# Nanobody design against a bacterial ethanolamine utilization protein

The target was a bacterial ethanolamine utilization protein, possibly just one domain of it, and the binder was a 112-residue nanobody.

Target sequence: MPDSPFQREDAVEERGSSGNFRGTLEYVPGKQVTLAHVIRNPRKSLCSSVGVDHPGALGLMTITPGEGSIIAADIASKSATVNIEFVDRFTGCLLFTGEVSAVETALRATVQSLKDILGFFPAPITHS

Starting nanobody: EVQLVESGGGLVQAGGSLRLSCVASGINVEDSILAWYRQPPGNERDWVATIIEDVRLYADSVKGRFTVSRDNAKNTLYLQMNSLEPEDTATYYCWDMNNGIWGQGTLVTVSS

Predicted complex (target, then binder):
């Protein structure tokens, strides 16, 4: 396997189903997920501010280059039952909502797909 | 009308500190998703920090050195920048997610 500076641990695949992708992962310089976060049971005032009606969770991503947010939104919406609330290619921000399990599934799938298919350096998923 | 006005930028020596302010009007900072971004000279705009409810999130490059906070009474977002490095030289922007509004930016120059 070629050594890339970002190939190991969370930034590097753990062997999952090894038959699902080639064994070498190379990250594209300048492509990364910089934030991947789940807010569970968001406060009503936050929900009102972002224009949503009491979702179980909010999923938030920041992606560089910012155009990656459009691709991420597509992946997220196809991966689970979530609503895309905001996507902005200039900031690289993506906000989506749904039940907690759906938001977590969509976020994991999106980070994984950006990593495996497009070479984006992943971020750990954090929760609050 | 939503407005964000940054201030506090300037020239500072490496290892120094600055506090940036972003005064908001037309929104309530307490209930908003707010962020700091920066644009180094000749480069793309990079995410620095986000504050959501009581949660403060940071880019890896600034973790441990920068702190984002709010003063709800003054409707102001802050970025405390410590242990500054020349690589932190950039125009810093406050951003409100809900409205998609940027401030005009404040320039930080860190000399070696």
């Amino acid at each position: 396997m070629p050594d890339s500076p970002f190939q190991r641990e969370d930034a590097v695949e753990e062997r999952g189903s090894s038959g699902n992708f080639r064994g070498t992962l190379e990250y594209v310089p300048g492509k990364q997920v910089t934030l991947a976060h789940v807010i569970r049971n968001p406060r009503k005032s936050l929900c009102s501010s972002v224009g949503v009606d009491h979702p179980g969770a909010l999923g938030l991503m920041t992606i560089t280059p910012g155009e990656g947010s459009i691709i991420a939104a597509d992946i997220a919406s196809k991966s689970a039952t979530v609503n895309i609330e905001f996507v902005d290619r200039f900031t690289g921000c993506l906000l989506f909502t749904g039940e907690v399990s759906a938001v977590e599934t969509a976020l994991r799938a999106t980070v994984q797909s950006l990593k495996d298919i497009l070479g984006f350096f992943p971020a750990p998923i954090t929760h609050s | 009308e939503v407005q964000l006005v940054e201030s506090g930028g300037g020239l500072v020596q490496a290892g120094g500190s600055l506090r940036l302010s972003c005064v908001a009007s037309g929104i309530n900072v307490e209930d908003s998703i707010l962020a700091w971004y920066r644009q180094p000279p000749g480069n793309e705009r990079d995410w620095v920090a986000t504050i959501i409810e009581d949660v403060r999130l940071y880019a890896d490059s600034v973790k441990g050195r920068f702190t984002v906070s709010r003063d709800n009474a003054k409707n102001t977002l802050y970025l405390q920048m410590n242990s500054l490095e020349p690589e932190d030289t950039a125009t810093y922007y406050c951003w409100d997610m809900n409205n998609g509004i940027w401030g005009q930016g404040t320039l930080v120059t860190v000399s070696s």

The target's site combined a largely hydrophobic strand surface (including Leu35, His37, Ile39, Leu60, Phe86 and Leu95), a helix bearing Ser45, Leu46, Ser49 and Val50, and loops carrying Arg43 and Thr91. Numbering is sequential along each chain, with no antibody scheme.

All structures and binding effects here are computed estimates, presumably sensible but never measured. Each variant was compared with its parent, the best design up to that point.

## 1. L57F and G100K

The predicted binding outlook for L57F with G100K was strongly negative. In the parent, binder Leu57 rested on target Leu35 and His37, while Gly100 made no stable contact. The variant had no reliable pose, and the old contacts did not explain why.

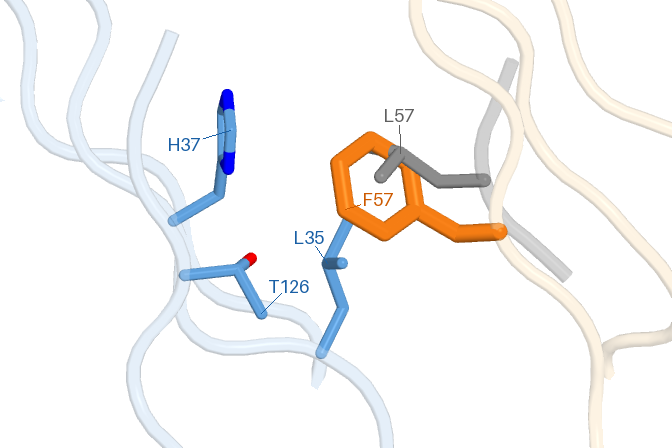
Close-up of L57F near target Leu35 and His37, with the old side chain gray, the new one orange and target residues blue. Here and below, any dashes link polar atoms that lie close in one sampled model; only those that persist from model to model count as bonds in the text.

## 2. T50Y and L57S

T50Y with L57S amounted to a large predicted setback. Binder Thr50 had only grazed target Leu60. Tyrosine may have crowded that spot, or serine at 57 may have left target Leu35 uncovered, but no dependable pose emerged.

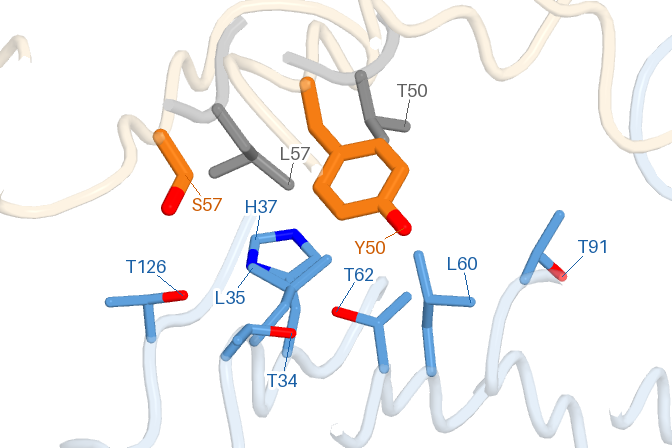
T50Y and L57S near target Leu35, His37 and Leu60.

## 3. S32G and I52T

After S32G and I52T, the binder was expected to bind far more loosely. Binder Ser32 had brushed target Ser49, and Ile52 had lain against target Ile39 and Leu46. The pose became uncertain, perhaps because threonine brought a hydroxyl to that nonpolar patch or glycine loosened CDR1.

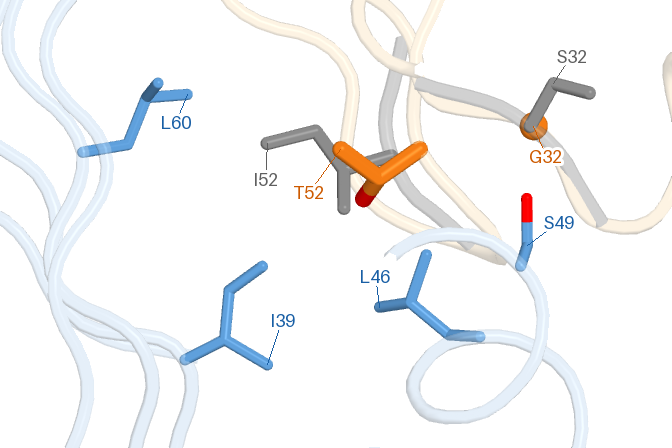
S32G and I52T overlaid on the parent's pose, near target Ile39, Leu46 and Ser49.

## 4. I33N and I52A

For I33N with I52A, the computed outlook was very poor. Both binder isoleucines had touched target Leu46, with Ile33 also reaching Val50. Removing so much hydrophobic cover from the helix plausibly explained the lack of a settled pose.

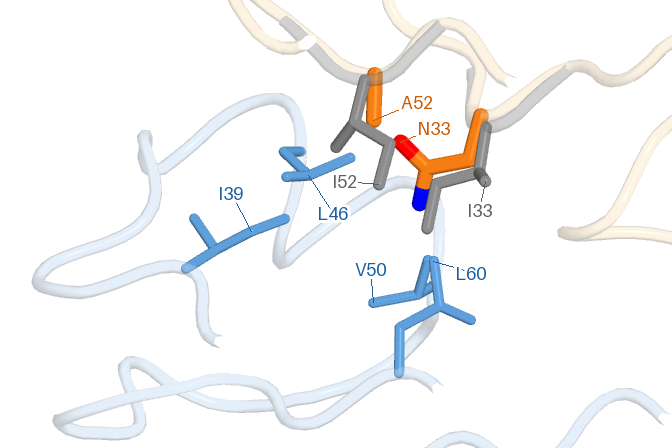
I33N and I52A overlaid on the parent's pose, near target Ile39, Leu46 and Val50.

## 5. D31Y and E53D

D31Y with E53D was a major predicted setback. Binder Asp31 had hydrogen-bonded to target Ser45 and, through backbone, Ser49. Binder Glu53 had bonded to the backbone of target Arg43 and leaned on Arg43 and Leu46. Tyrosine's bulk or aspartate's shorter reach could have caused the unresolved pose.

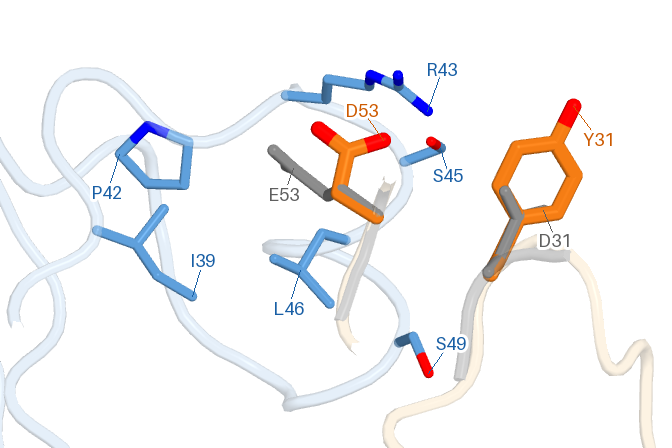
D31Y and E53D overlaid on the parent's pose, near target Arg43, Ser45 and Ser49.

## 6. T50G and L57I

After T50G and L57I, modelled binding was much weaker, with no trustworthy pose. Glycine removed the binder side chain beside target Leu60. Isoleucine remained hydrophobic but branches nearer the backbone, which may have suited target Leu35 and His37 less well.

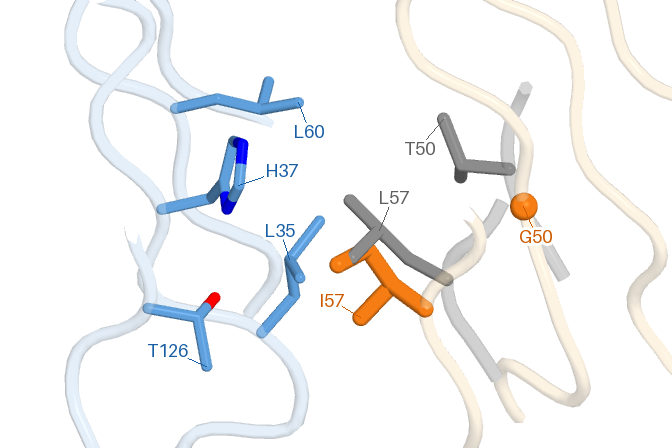
T50G and L57I near target Leu35, His37 and Leu60.

## 7. D31L and I33V

The predicted outlook for D31L with I33V was sharply negative. Leucine could not replace the binder's side-chain hydrogen bond to target Ser45, and valine offered less reach toward target Leu46 and Val50. Either might explain why the placement became unreliable.

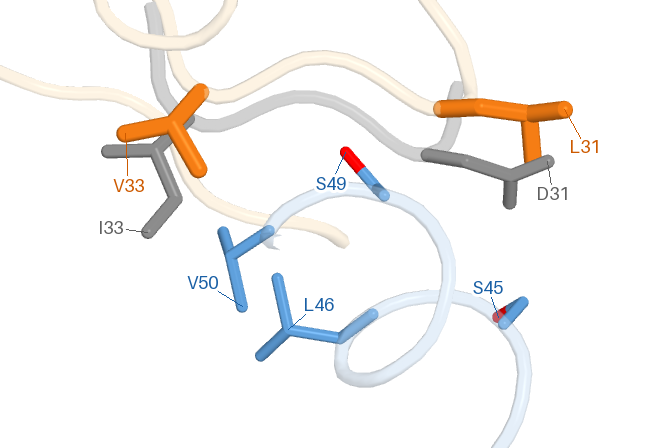
D31L and I33V near target Ser45, Leu46, Ser49 and Val50.

## 8. D31E and V55Y

D31E with V55Y came out as a large computed setback. Binder Asp31 had met the target's helix serines, and Val55 had touched target Ser128. Both replacements were bigger and may not have fitted, though no firm pose was available to check.

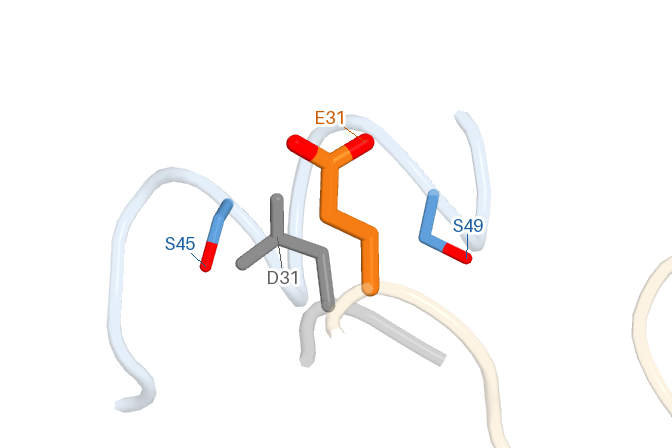
D31E near target Ser45 and Ser49.

## 9. E53S and V55L

After E53S and V55L, the binder was predicted to hold far more weakly. Serine was probably too short to copy binder Glu53's contacts with target Arg43 and Leu46, while leucine added bulk beside target Ser128. The variant found no convincing pose.

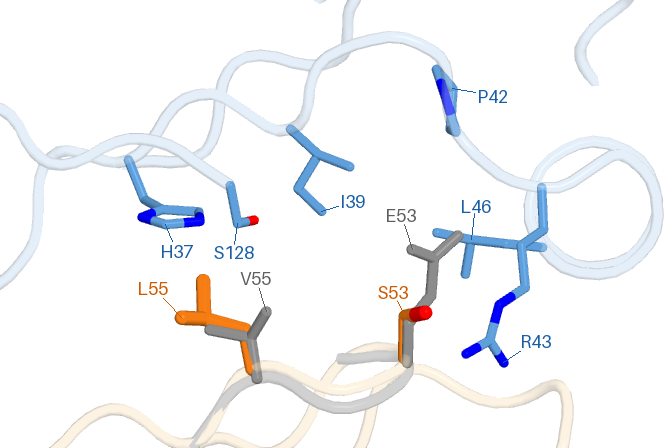
E53S and V55L overlaid on the parent's pose, near target Arg43, Leu46 and Ser128.

## 10. D31S and T50G

The modelled outlook for D31S with T50G was negative. Binder Ser31 kept the backbone bond to target Ser49 but touched Ser45 without hydrogen-bonding, and Gly50 made no lasting contact. New contacts from binder Glu44 to target Pro65 and binder Asp46 to target Thr64 apparently did not compensate.

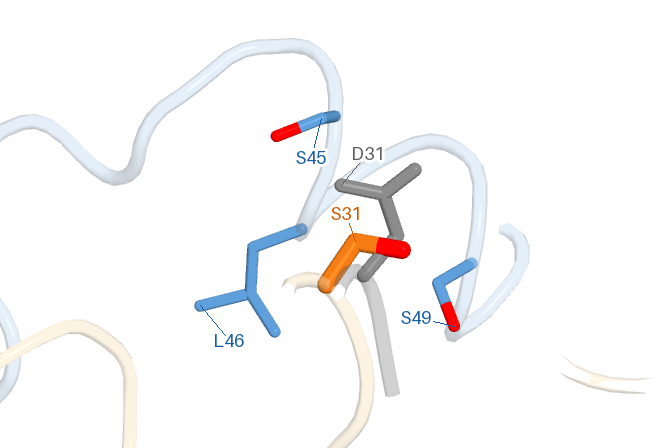
D31S near target Ser45, Leu46 and Ser49.

## 11. I33T and N98H

I33T with N98H was a severe predicted setback, leaving no clear pose. Threonine offered less nonpolar surface than binder Ile33 to target Leu46 and Val50. Histidine replaced binder Asn98, which had bonded to the backbone of target Ser49. Their effects could not be separated.

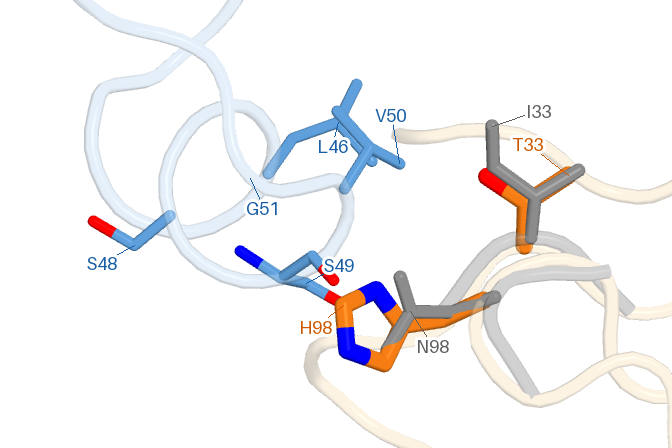
I33T and N98H overlaid on the parent's pose, near target Leu46, Ser49 and Val50.

## 12. I52V and L57F

After I52V and L57F, the binder was expected to bind tighter. Binder Val52 still met target Ile39 and Leu46, Phe57 still covered target Leu35 and His37, and binder Ile33 newly reached target Leu95. Reshaping both side chains while keeping them nonpolar may have improved the fit. This variant became the parent.

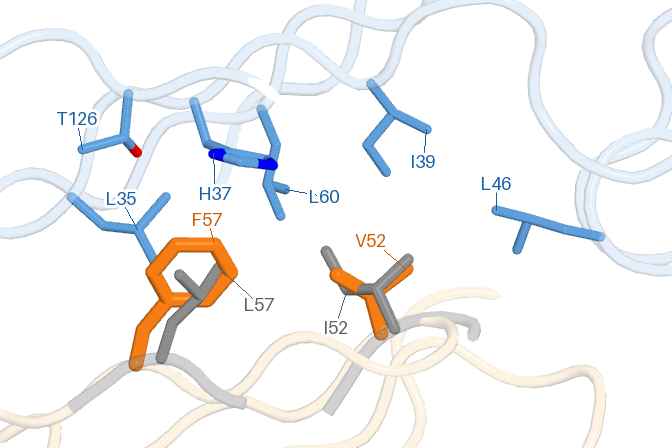
I52V and L57F near target Leu35, His37, Ile39 and Leu46.

## 13. N98L and G100K

The predicted outlook for N98L with G100K was positive. Binder Leu98 traded a hydrogen bond for packing against target Ser49 and Val50. Binder Lys100 lay against target Phe86, presumably using its aliphatic stem, although binder Met97 lost target Leu95. Both mutations were carried forward.

The parent now held L57F and G100K, the pair that had fared so poorly in variant 1, suggesting that their effect depended on the surrounding residues.

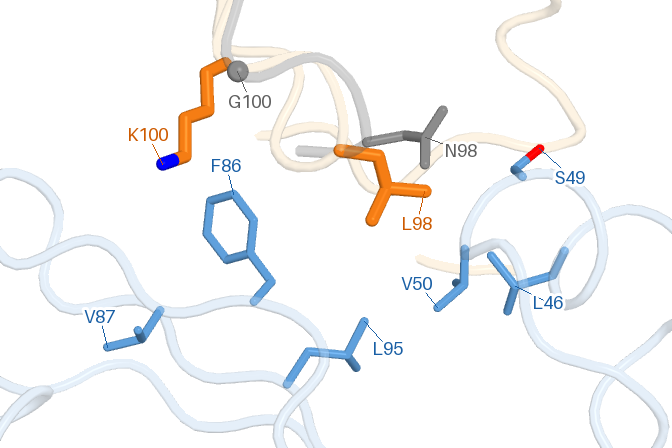
N98L and G100K near target Ser49, Val50 and Phe86.

## 14. I33H and T50P

I33H with T50P was a large computed setback. In this parent, binder Ile33 contacted target Leu95, and Thr50 contacted target Leu35. A polar ring on that hydrophobic surface, or a proline distorting the binder's strand, could explain the missing stable pose.

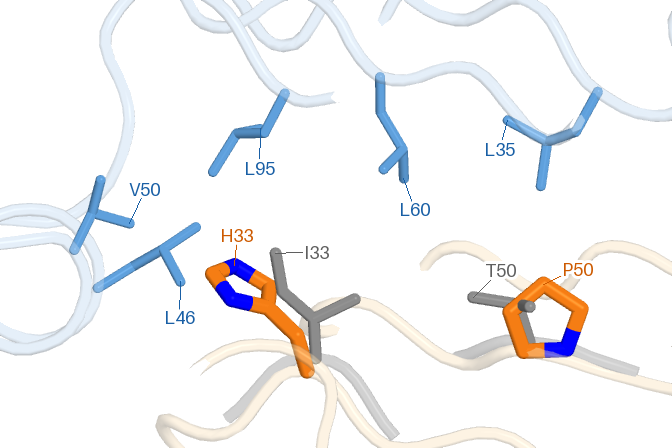
I33H and T50P overlaid on the parent's pose, near target Leu35, Leu46 and Leu95.

## 15. D31T and L98I

After D31T and L98I, predicted binding tightened. Binder Thr31 lost the hydrogen bond to target Ser45 but still rested against it, and added a bond to target Ser49 alongside the backbone one. Binder Ile98 retained target Ser49 and Val50. The extra bond may have helped, though neither mutation was tried alone. This became the parent.

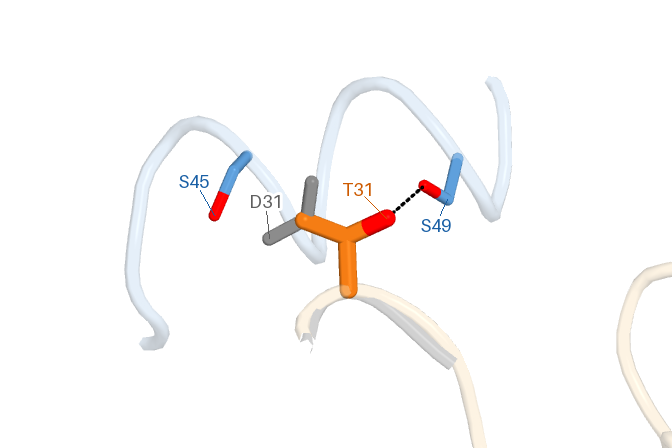
D31T near target Ser45 and Ser49.

## 16. T31S and D54I

The modelled outlook for T31S with D54I was strongly negative. Binder Ser31 preserved threonine's contacts, but Ile54 scarcely reached target Arg43, with which Asp54 had formed a salt bridge. Binder Trp95 also lost target Phe86. The broken charge pair was the likelier cause.

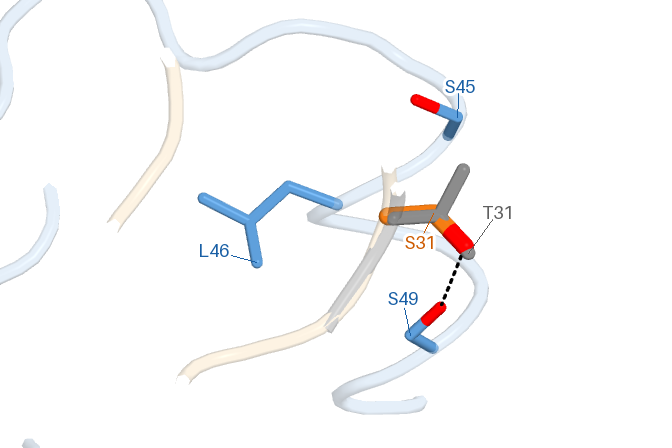
T31S near target Ser45, Leu46 and Ser49.

## 17. D54W and V55S

D54W with V55S was a predicted setback. Binder Trp54 only skimmed target Arg43, and Ser55, like valine, made marginal contact with target His37 and Ser128. Binder Glu30 formed a substitute salt bridge to that arginine, which may have softened the loss.

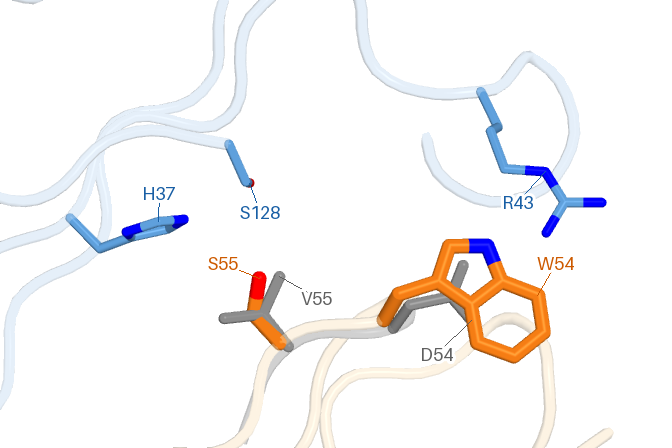
D54W and V55S near target His37, Arg43 and Ser128.

## The final design

Variant 15 was the best overall, carrying D31T, I52V, L57F, N98I and G100K. It was predicted to bind far better than the start, with a confidently modelled interface.

Final sequence: EVQLVESGGGLVQAGGSLRLSCVASGINVETSILAWYRQPPGNERDWVATIVEDVRFYADSVKGRFTVSRDNAKNTLYLQMNSLEPEDTATYYCWDMINKIWGQGTLVTVSS

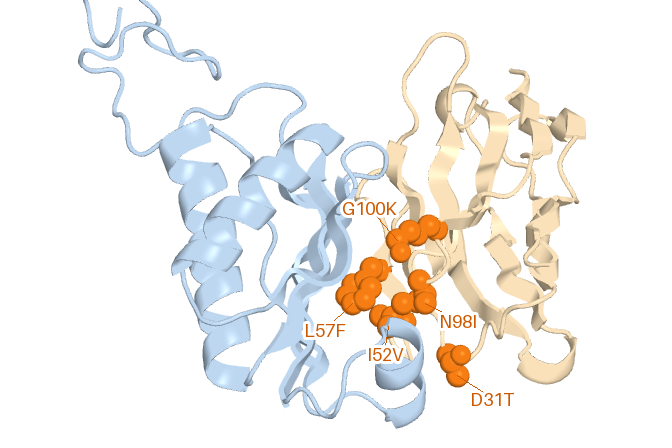
The final complex, with the target pale blue, the binder pale orange and side chains that differ from the start as orange spheres.

## What the predictions favor

The predictions favored hydrophobic cover over the target's strands and helix. Binder Ile33 met target Leu46 and Leu95, Val52 met Ile39, Phe57 met Leu35 and His37, and Ile98 met Ser49 and Val50. Binder Trp95, Met97 and Lys100 gathered on target Phe86. The unmutated framework also contributed, with Trp47 on target Thr34, Leu35 and Thr62, and Tyr37 and Trp102 on target Thr91.

At the polar edge, they favored a small hydrogen-bonding residue, Thr31, facing target Ser45 and Ser49. Target Arg43 was best served by binder Glu53 at its backbone and Asp54 as a salt-bridge partner, although binder Arg70 left a like charge nearby.

The changes to avoid, on these predictions, were replacing binder Ile33, Thr50 or Glu53, removing the charge at 54, placing large residues at 31 or 55, and putting polar or very small ones at 52 or 57. Because mutations always came in pairs, each single-position preference remained an inference.